The target is a bacterial DUF5615 domain-containing protein, possibly a single domain of it: MQLLFDHNLSHCLMKTLADTYPSSNHLYLMKLDQVSDNIVWEIAKKQNYIIVTKDSDFNELLMIRGFPPKVIWIRSGNCSTKTIETLLRKNYEVIRSFAKDKSIGLLALC

The starting design is a 76-residue minibinder: QRIEDLELSVPNVDEDGVVVVFLNFKNPRRRIEFTIFMRDGDPITVTIENARLLDFDIERDPDGRVTVRVRYELLQ

Here is the predicted structure of the unmutated complex.
């Protein structure tokens, strides 16, 4: 499984999570941080990414278009990059099961 | 046309967070299902049959309470 980190998440997460999520990418590094959510959605679908975001912007796309791509939604208030790293690392098994499940399109980590 | 709101709050969620899972946003099933996983308790699963999801939100307040809100339209 591959994670695609939204622009409001630190791209340092790719480096610190490389042992757990080695195939992950970040919109800034793909030069997609200034493009519309529609373009990001279609790229994530085509390249088999799971979108990781703190925003609600992809929720409407998920409701209208369905998955793929799936969305991991971070809803943990004022979370630091370290908190997000810990959250993703702690929940690796849940995220792995989520990625494989053909019925589930959204995972919210609160 | 019946538009309904559902709100479910889970108080005192620990630091590990609550995992909320939405099932199958694709037509044609028109079924809403979400599950709240807690580290120290049984998951809570809510199913709304014959319903079209119109909106949802999930919030964690500073004291750890997690609230799931869904707005939906009941289908015949």
């Amino acid at each position: 499984m591959q994670l695609l980190f939204d622009h409001n998440l630190s791209h340092c997460l790719m480096k610190t999570l490389a042992d757990t999520y080695p195939s992950s990418n970040h919109l800034y590094l793909m030069k997609l941080d200034q493009v519309s959510d529609n373009i990001v959605w279609e790229i994530a679908k085509k390249q088999n990414y799971i979108i990781v975001t703190k925003d609600s912007d992809f929720n409407e796309l998920l409701m209208i278009r369905g998955f793929p791509p799936k969305v991991i939604w971070i809803r943990s208030g004022n979370c630091s990059t370290k908190t997000i790293e810990t959250l993703l690392r702690k929940n690796y098994e849940v995220i792995r099961s989520f990625a494989k499940d053909k019925s589930i399109g959204l995972l919210a980590l609160c | 046309q019946r538009i309904e709101d559902l709100e479910l709050s889970v108080p005192n969620v620990d630091e590990d967070g609550v995992v909320v899972v939405f099932l199958n946003f694709k037509n044609p099933r028109r079924r809403i299902e979400f599950t709240i996983f807690m580290r120290d308790g049984d998951p809570i699963t809510v199913t709304i049959e014959n319903a079209r999801l119109l909106d949802f939100d999930i919030e964690r307040d500073p004291d750890g309470r997690v609230t799931v809100r869904v707005r939906y339209e009941l289908l015949q």

The site mixes hydrophobic and charged surface. From binder strand 5, Leu53, Phe56 and Ile58 cover a patch that includes target Met63, Trp73 and Leu106, while Asp57 forms a salt bridge with target Arg75. In the binder's loops, Phe25 lies against target Leu62 and Met63, and Asp16 pairs with target Lys90. All structures and binding effects here are model predictions, so experiments might show something different.

V19G, in binder strand 2, is predicted to be tolerated. Valine only grazes target Ala108 and Leu109, and the glycine mutant has a main-chain hydrogen bond to target Cys110, suggesting that the side chain matters little. The starting design remains the reference, the best so far and the parent of each new mutant.

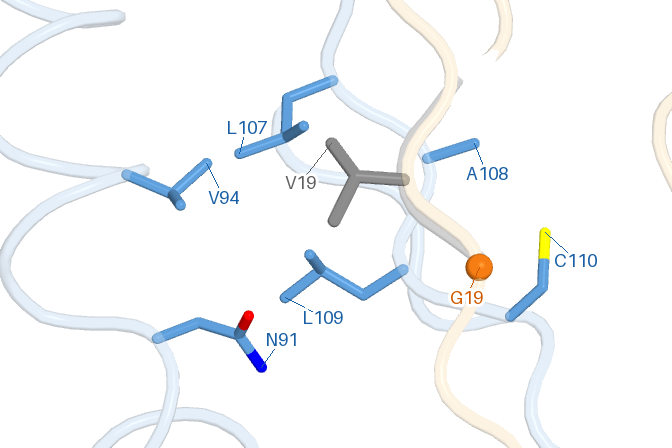
V19G near target Ala108, Leu109 and Cys110, with the old side chain gray, the new one orange and target residues blue. Here and below, any dashes link polar atoms that lie close in one sampled model; only those that persist from model to model count as bonds in the text.

L53F, in strand 5, is inferior by the score. Either side chain rests on target Met63. Elsewhere, binder Phe37 gains target Ile104 and binder Val66 loses target Cys110, so the bulkier ring may shift the binder's seating.

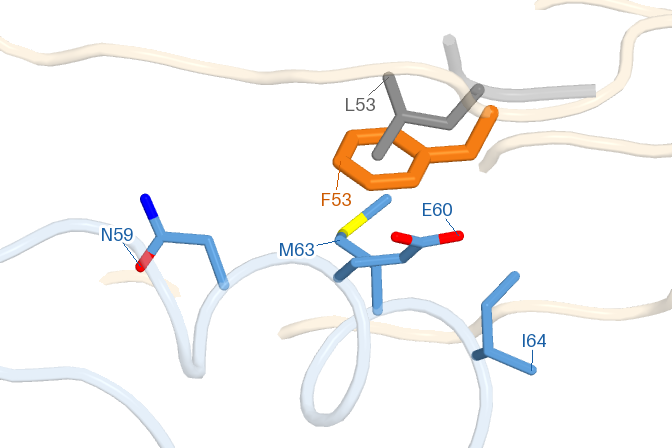
L53F near target Met63 and Ile64, with the old binder superposed on the new pose.

Next door, L54V leaves the score about level. Leucine and valine both merely brush target Met63, and the reference stays.

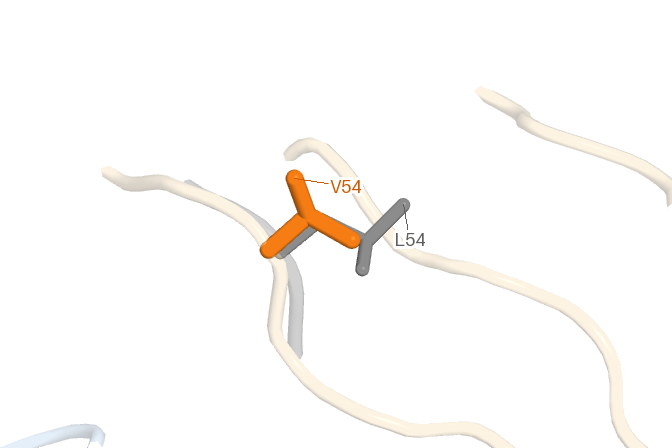
L54V, with no target residue close enough to draw.

The loop substitution R39S is predicted to be advantageous and enters the reference. Arginine skims target Lys90, whereas serine has no steady partner. Binder Lys26 gains a main-chain hydrogen bond to target Ser103, although binder Asp16 loses its salt bridge. Removing a positive charge near a lysine may relieve repulsion.

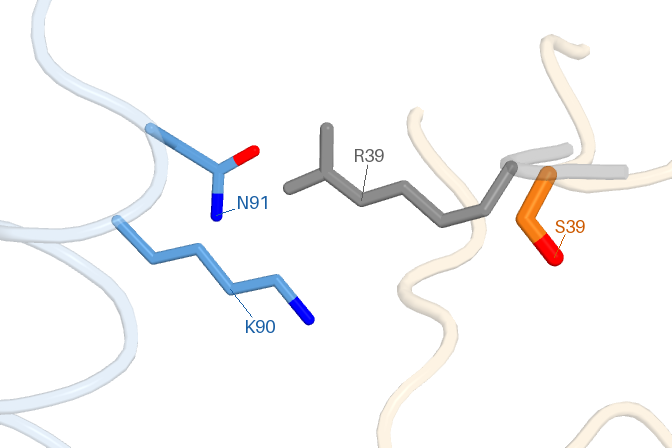
R39S near target Lys90 and Asn91.

R60K, in strand 5, is neutral by the score and is not kept. Arginine lightly touches target Arg75, Gly77 and Cys110; lysine retains the charge and settles against target Ser76 and Cys110. Binder Phe22 loses target Val94, perhaps cancelling any gain.

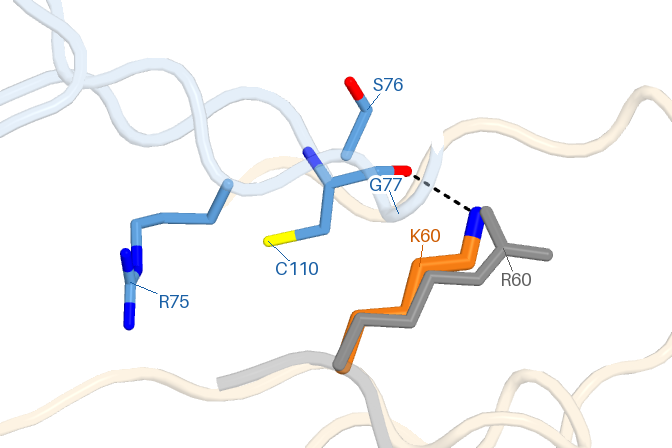
R60K beside target Arg75, Ser76, Gly77 and Cys110.

L54K is predicted to be tolerated, without displacing the reference. Lysine, like leucine, hardly reaches target Met63. Binder Phe25 loses target Met63 and binder Lys26 loses target Ser103, at no evident cost.

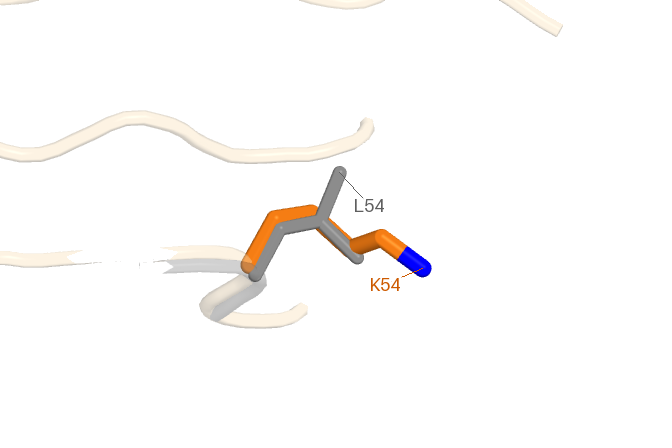
L54K, with no target residue within drawing range.

The mutant combining D16E, V18L, K26R and D57T is inferior by the score. In the binder's loops, Glu16 loses aspartate's backbone hydrogen bond to target Lys90, Leu18 trades target Leu87 for Cys110, and Arg26 adds a hydrogen bond to target Ser103. In strand 5, uncharged Thr57 gives up the salt bridge to target Arg75. The lost polar pairings are plausible causes, but no substitution is isolated.

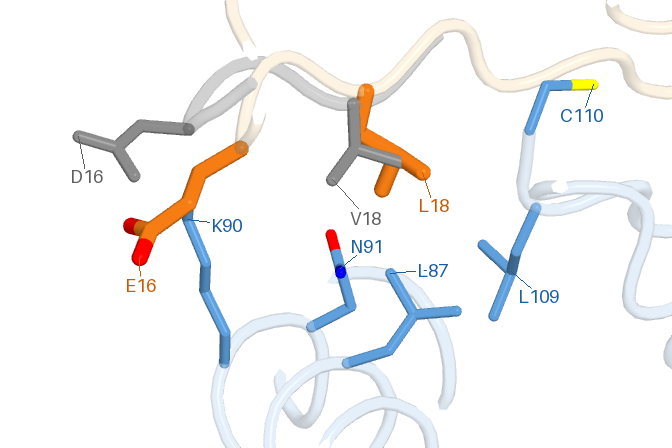
V18L and D16E near target Leu87, Lys90, Leu109 and Cys110.

L54F is predicted to be damaging. The ring has only the same marginal contact with target Met63 as leucine, so the contacts do not explain the result.

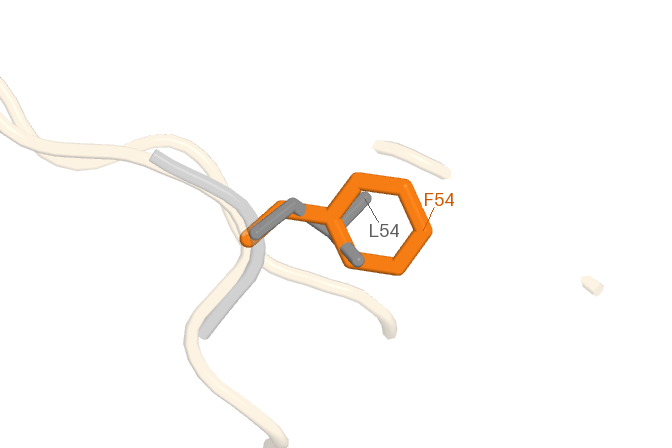
L54F, with no target residue near enough to appear.

Together, F25Y, F56Y, I58L and R60K give a mutant that is inferior by the score. Binder Tyr25 loses phenylalanine's packing against target Leu62, Met63, Phe67 and Gly105. Binder Tyr56 adds a hydrogen bond to target Asn59, Leu58 moves from target Trp73 and Ala108 to Arg75 and Cys110, and binder Lys60 makes only glancing contacts. Binder Val19 and Leu23 also lose main-chain bonds to the target, suggesting a general loosening that cannot be assigned to one substitution.

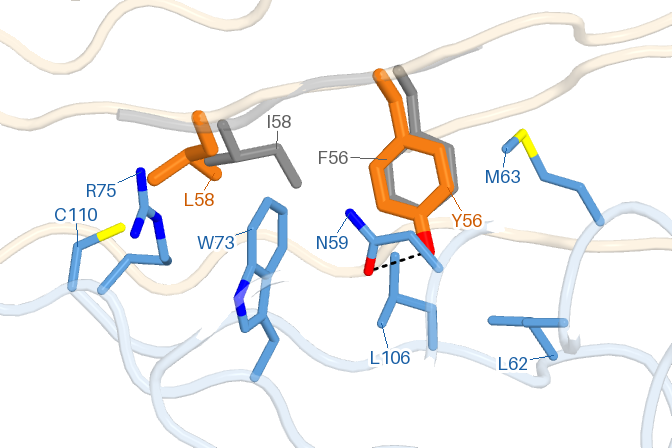
F56Y and I58L near target Asn59, Trp73, Arg75 and Leu106.

By the score, I58V alone is inferior. Valine is one carbon smaller but preserves the packing against target Trp73 and Ala108 and the backbone hydrogen bond to target Arg75. The visible loss is elsewhere, in the bond from binder Lys26 to target Ser103. L54K loses that too without penalty, so the cause is unclear.

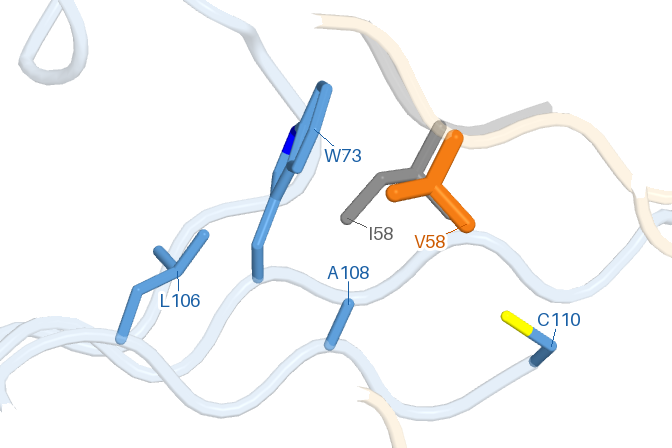
I58V beside target Trp73, Leu106, Ala108 and Cys110.

V20F, in strand 2, is superior by the score and joins R39S in the reference. Valine meets only target Leu107, while phenylalanine also reaches target Asn91, Val94 and Leu109. The ring probably fills space between the target's helix and strand, burying enough surface to outweigh contacts lost by binder Phe22, Phe25 and Lys26.

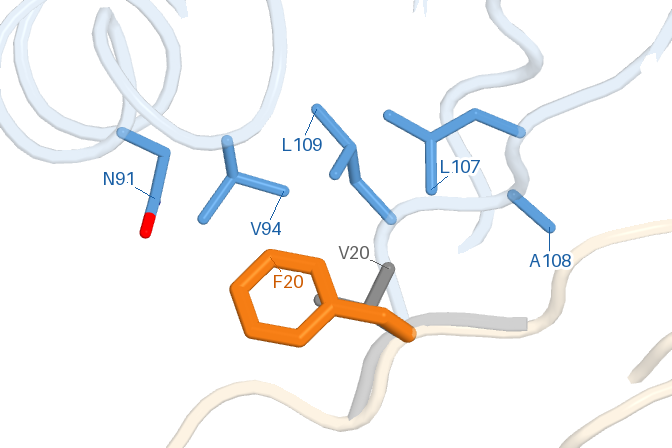
V20F among target Asn91, Val94, Leu107 and Leu109.

The combination of V18T, F37V, D55R and I58V is predicted to be advantageous, and all four are carried forward. Binder Thr18, similar in shape to valine, keeps target Leu87 and adds a hydrogen bond to target Lys90. Binder position 37, in strand 3, has no steady contact before or after, Arg55 loses aspartate's faint touch on target Met63, and Val58 keeps isoleucine's partners. Binder Phe22 regains target Val94, while binder Phe56 loses target Asn59, Met63 and Trp73. The new hydrogen bond is an attractive explanation, particularly as I58V alone was unfavorable, but the gain belongs to the set.

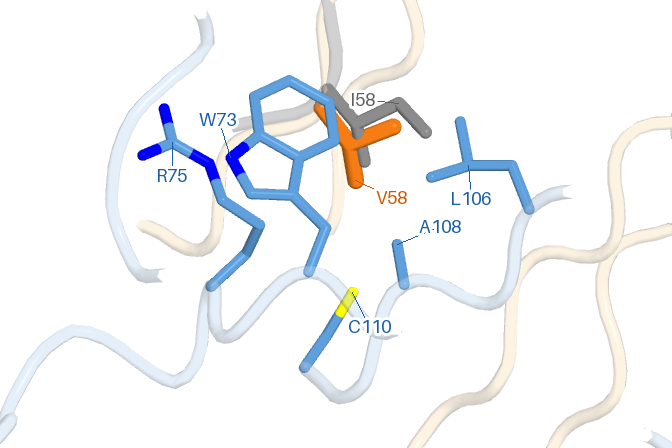
I58V near target Trp73, Arg75 and Ala108.

With F20Y, F22Y, K26R and L53E, the mutant is far inferior by the score. Binder Tyr20 loses target Asn91, and its strand neighbor Tyr22 loses target Val94 and Phe98. Binder Arg26, like lysine, just grazes target Ser103, and Glu53 still lies on target Met63. Placing hydroxyls and a charge against largely hydrophobic surface probably carries a desolvation cost, though the shares cannot be separated.

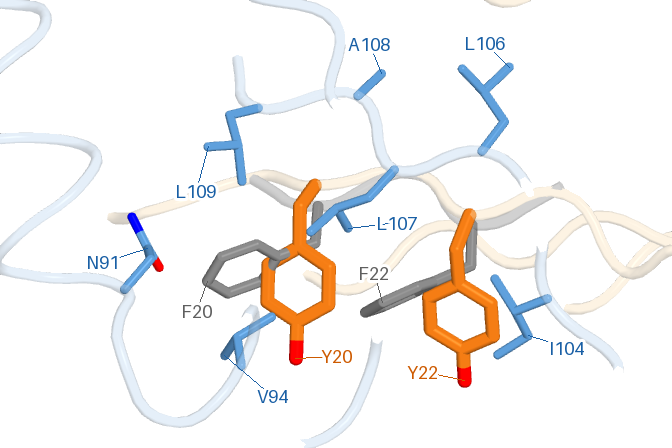
F20Y and F22Y near target Asn91, Val94, Ile104 and Leu107.

F25Y on its own is predicted to be damaging. Tyrosine keeps target Leu62, Phe67 and Gly105 and the main-chain bond to target Ser103, but loses target Gly66. This pocket may have little room, or no good partner, for a hydroxyl.

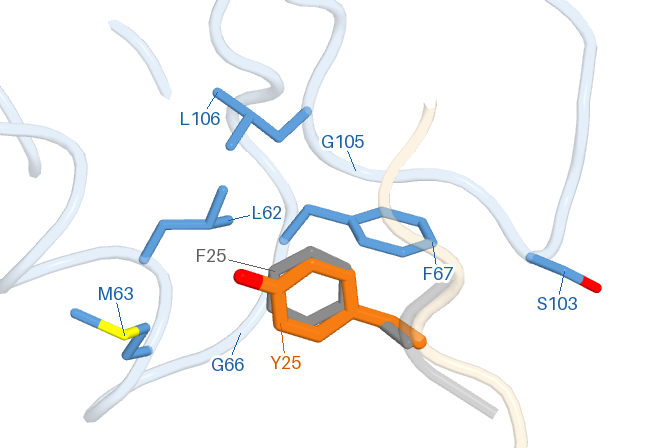
F25Y among target Leu62, Gly66, Phe67 and Gly105.

V19M, V21E, L53F and L54A together are predicted to be severely damaging. In the reference, binder Val19 and Val21 make main-chain bonds to target Cys110 and Ala108, and the two leucines lie by target Met63. The mutant cannot be placed reliably, so its contacts are unknown. A charge in the pairing strand may contribute, as may L53F, already unfavorable alone.

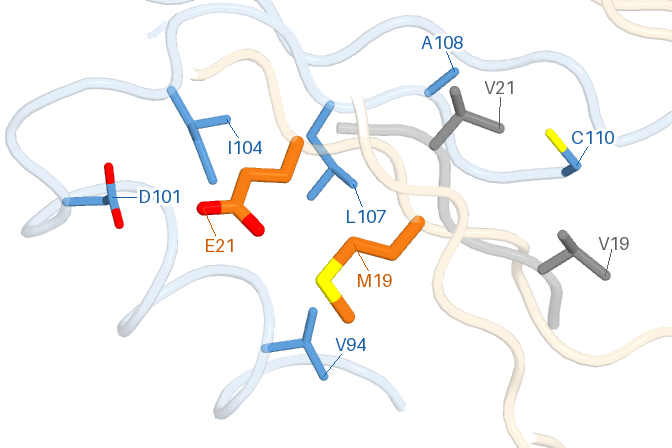
V21E and V19M, superposed on the earlier design's pose, near target Leu107, Ala108 and Cys110.

The mutant carrying F20L, L53N, E59N and R60Q is far inferior by the score. It too has no trustworthy binding geometry. It replaces the binder's Phe20 ring, the leucine on target Met63, a glutamate skimming target Arg75, and the arginine now bonded to the backbone of target Cys110. Several supports may be weakened at once.

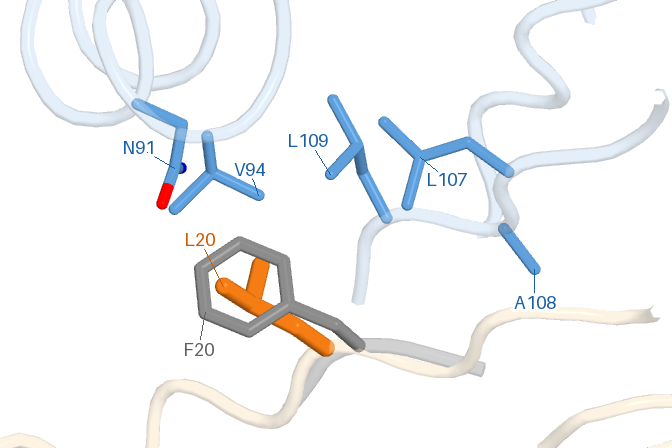
F20L near target Asn91, Val94, Leu107 and Leu109.

N24E, in strand 2, is predicted to be tolerated. Glutamate keeps asparagine's packing against target Ser103 and adds a hydrogen bond to it, perhaps worth little in competition with water. The reference is unchanged.

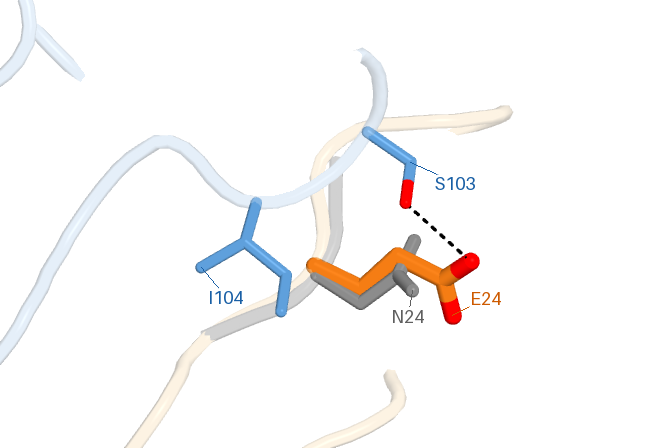
N24E beside target Ser103 and Ile104.

The best design carries V18T, V20F, F37V, R39S, D55R and I58V. It is far superior to the start by the score, and its interface is confidently predicted. Its sequence is: QRIEDLELSVPNVDEDGTVFVFLNFKNPRRRIEFTIVMSDGDPITVTIENARLLRFDVERDPDGRVTVRVRYELLQ

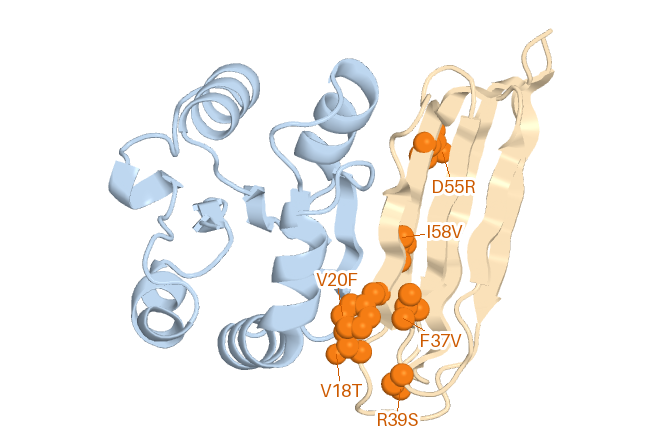
The final complex, with the target pale blue, the binder pale orange and side chains that differ from the start as orange spheres.

The predictions favor a binder that pairs a strand with the target's C-terminal strand, through the backbone of binder residues 19, 21 and 23, and packs hydrophobic side chains alongside. Phenylalanine suits binder positions 20 and 22, against target Val94 and Leu107, and position 25, against target Leu62 and Phe67. On strand 5, the favored design has Leu53 on target Met63, Phe56 on target Leu106 and a β-branched residue at 58 on target Trp73. Its polar contacts run from binder Asp16 and Thr18 to target Lys90, from Asp57 to target Arg75, and from Arg60 to target Cys110.

Binder positions 19, 24 and 54 allow some variation, and lysine can serve at 60. The predictions argue against tyrosine at 25, phenylalanine at 53 or 54, and arginine at 39 near target Lys90. Less certainly, since the evidence comes from combined substitutions, they also disfavor polar or charged side chains at binder positions 20, 21, 22 and 53.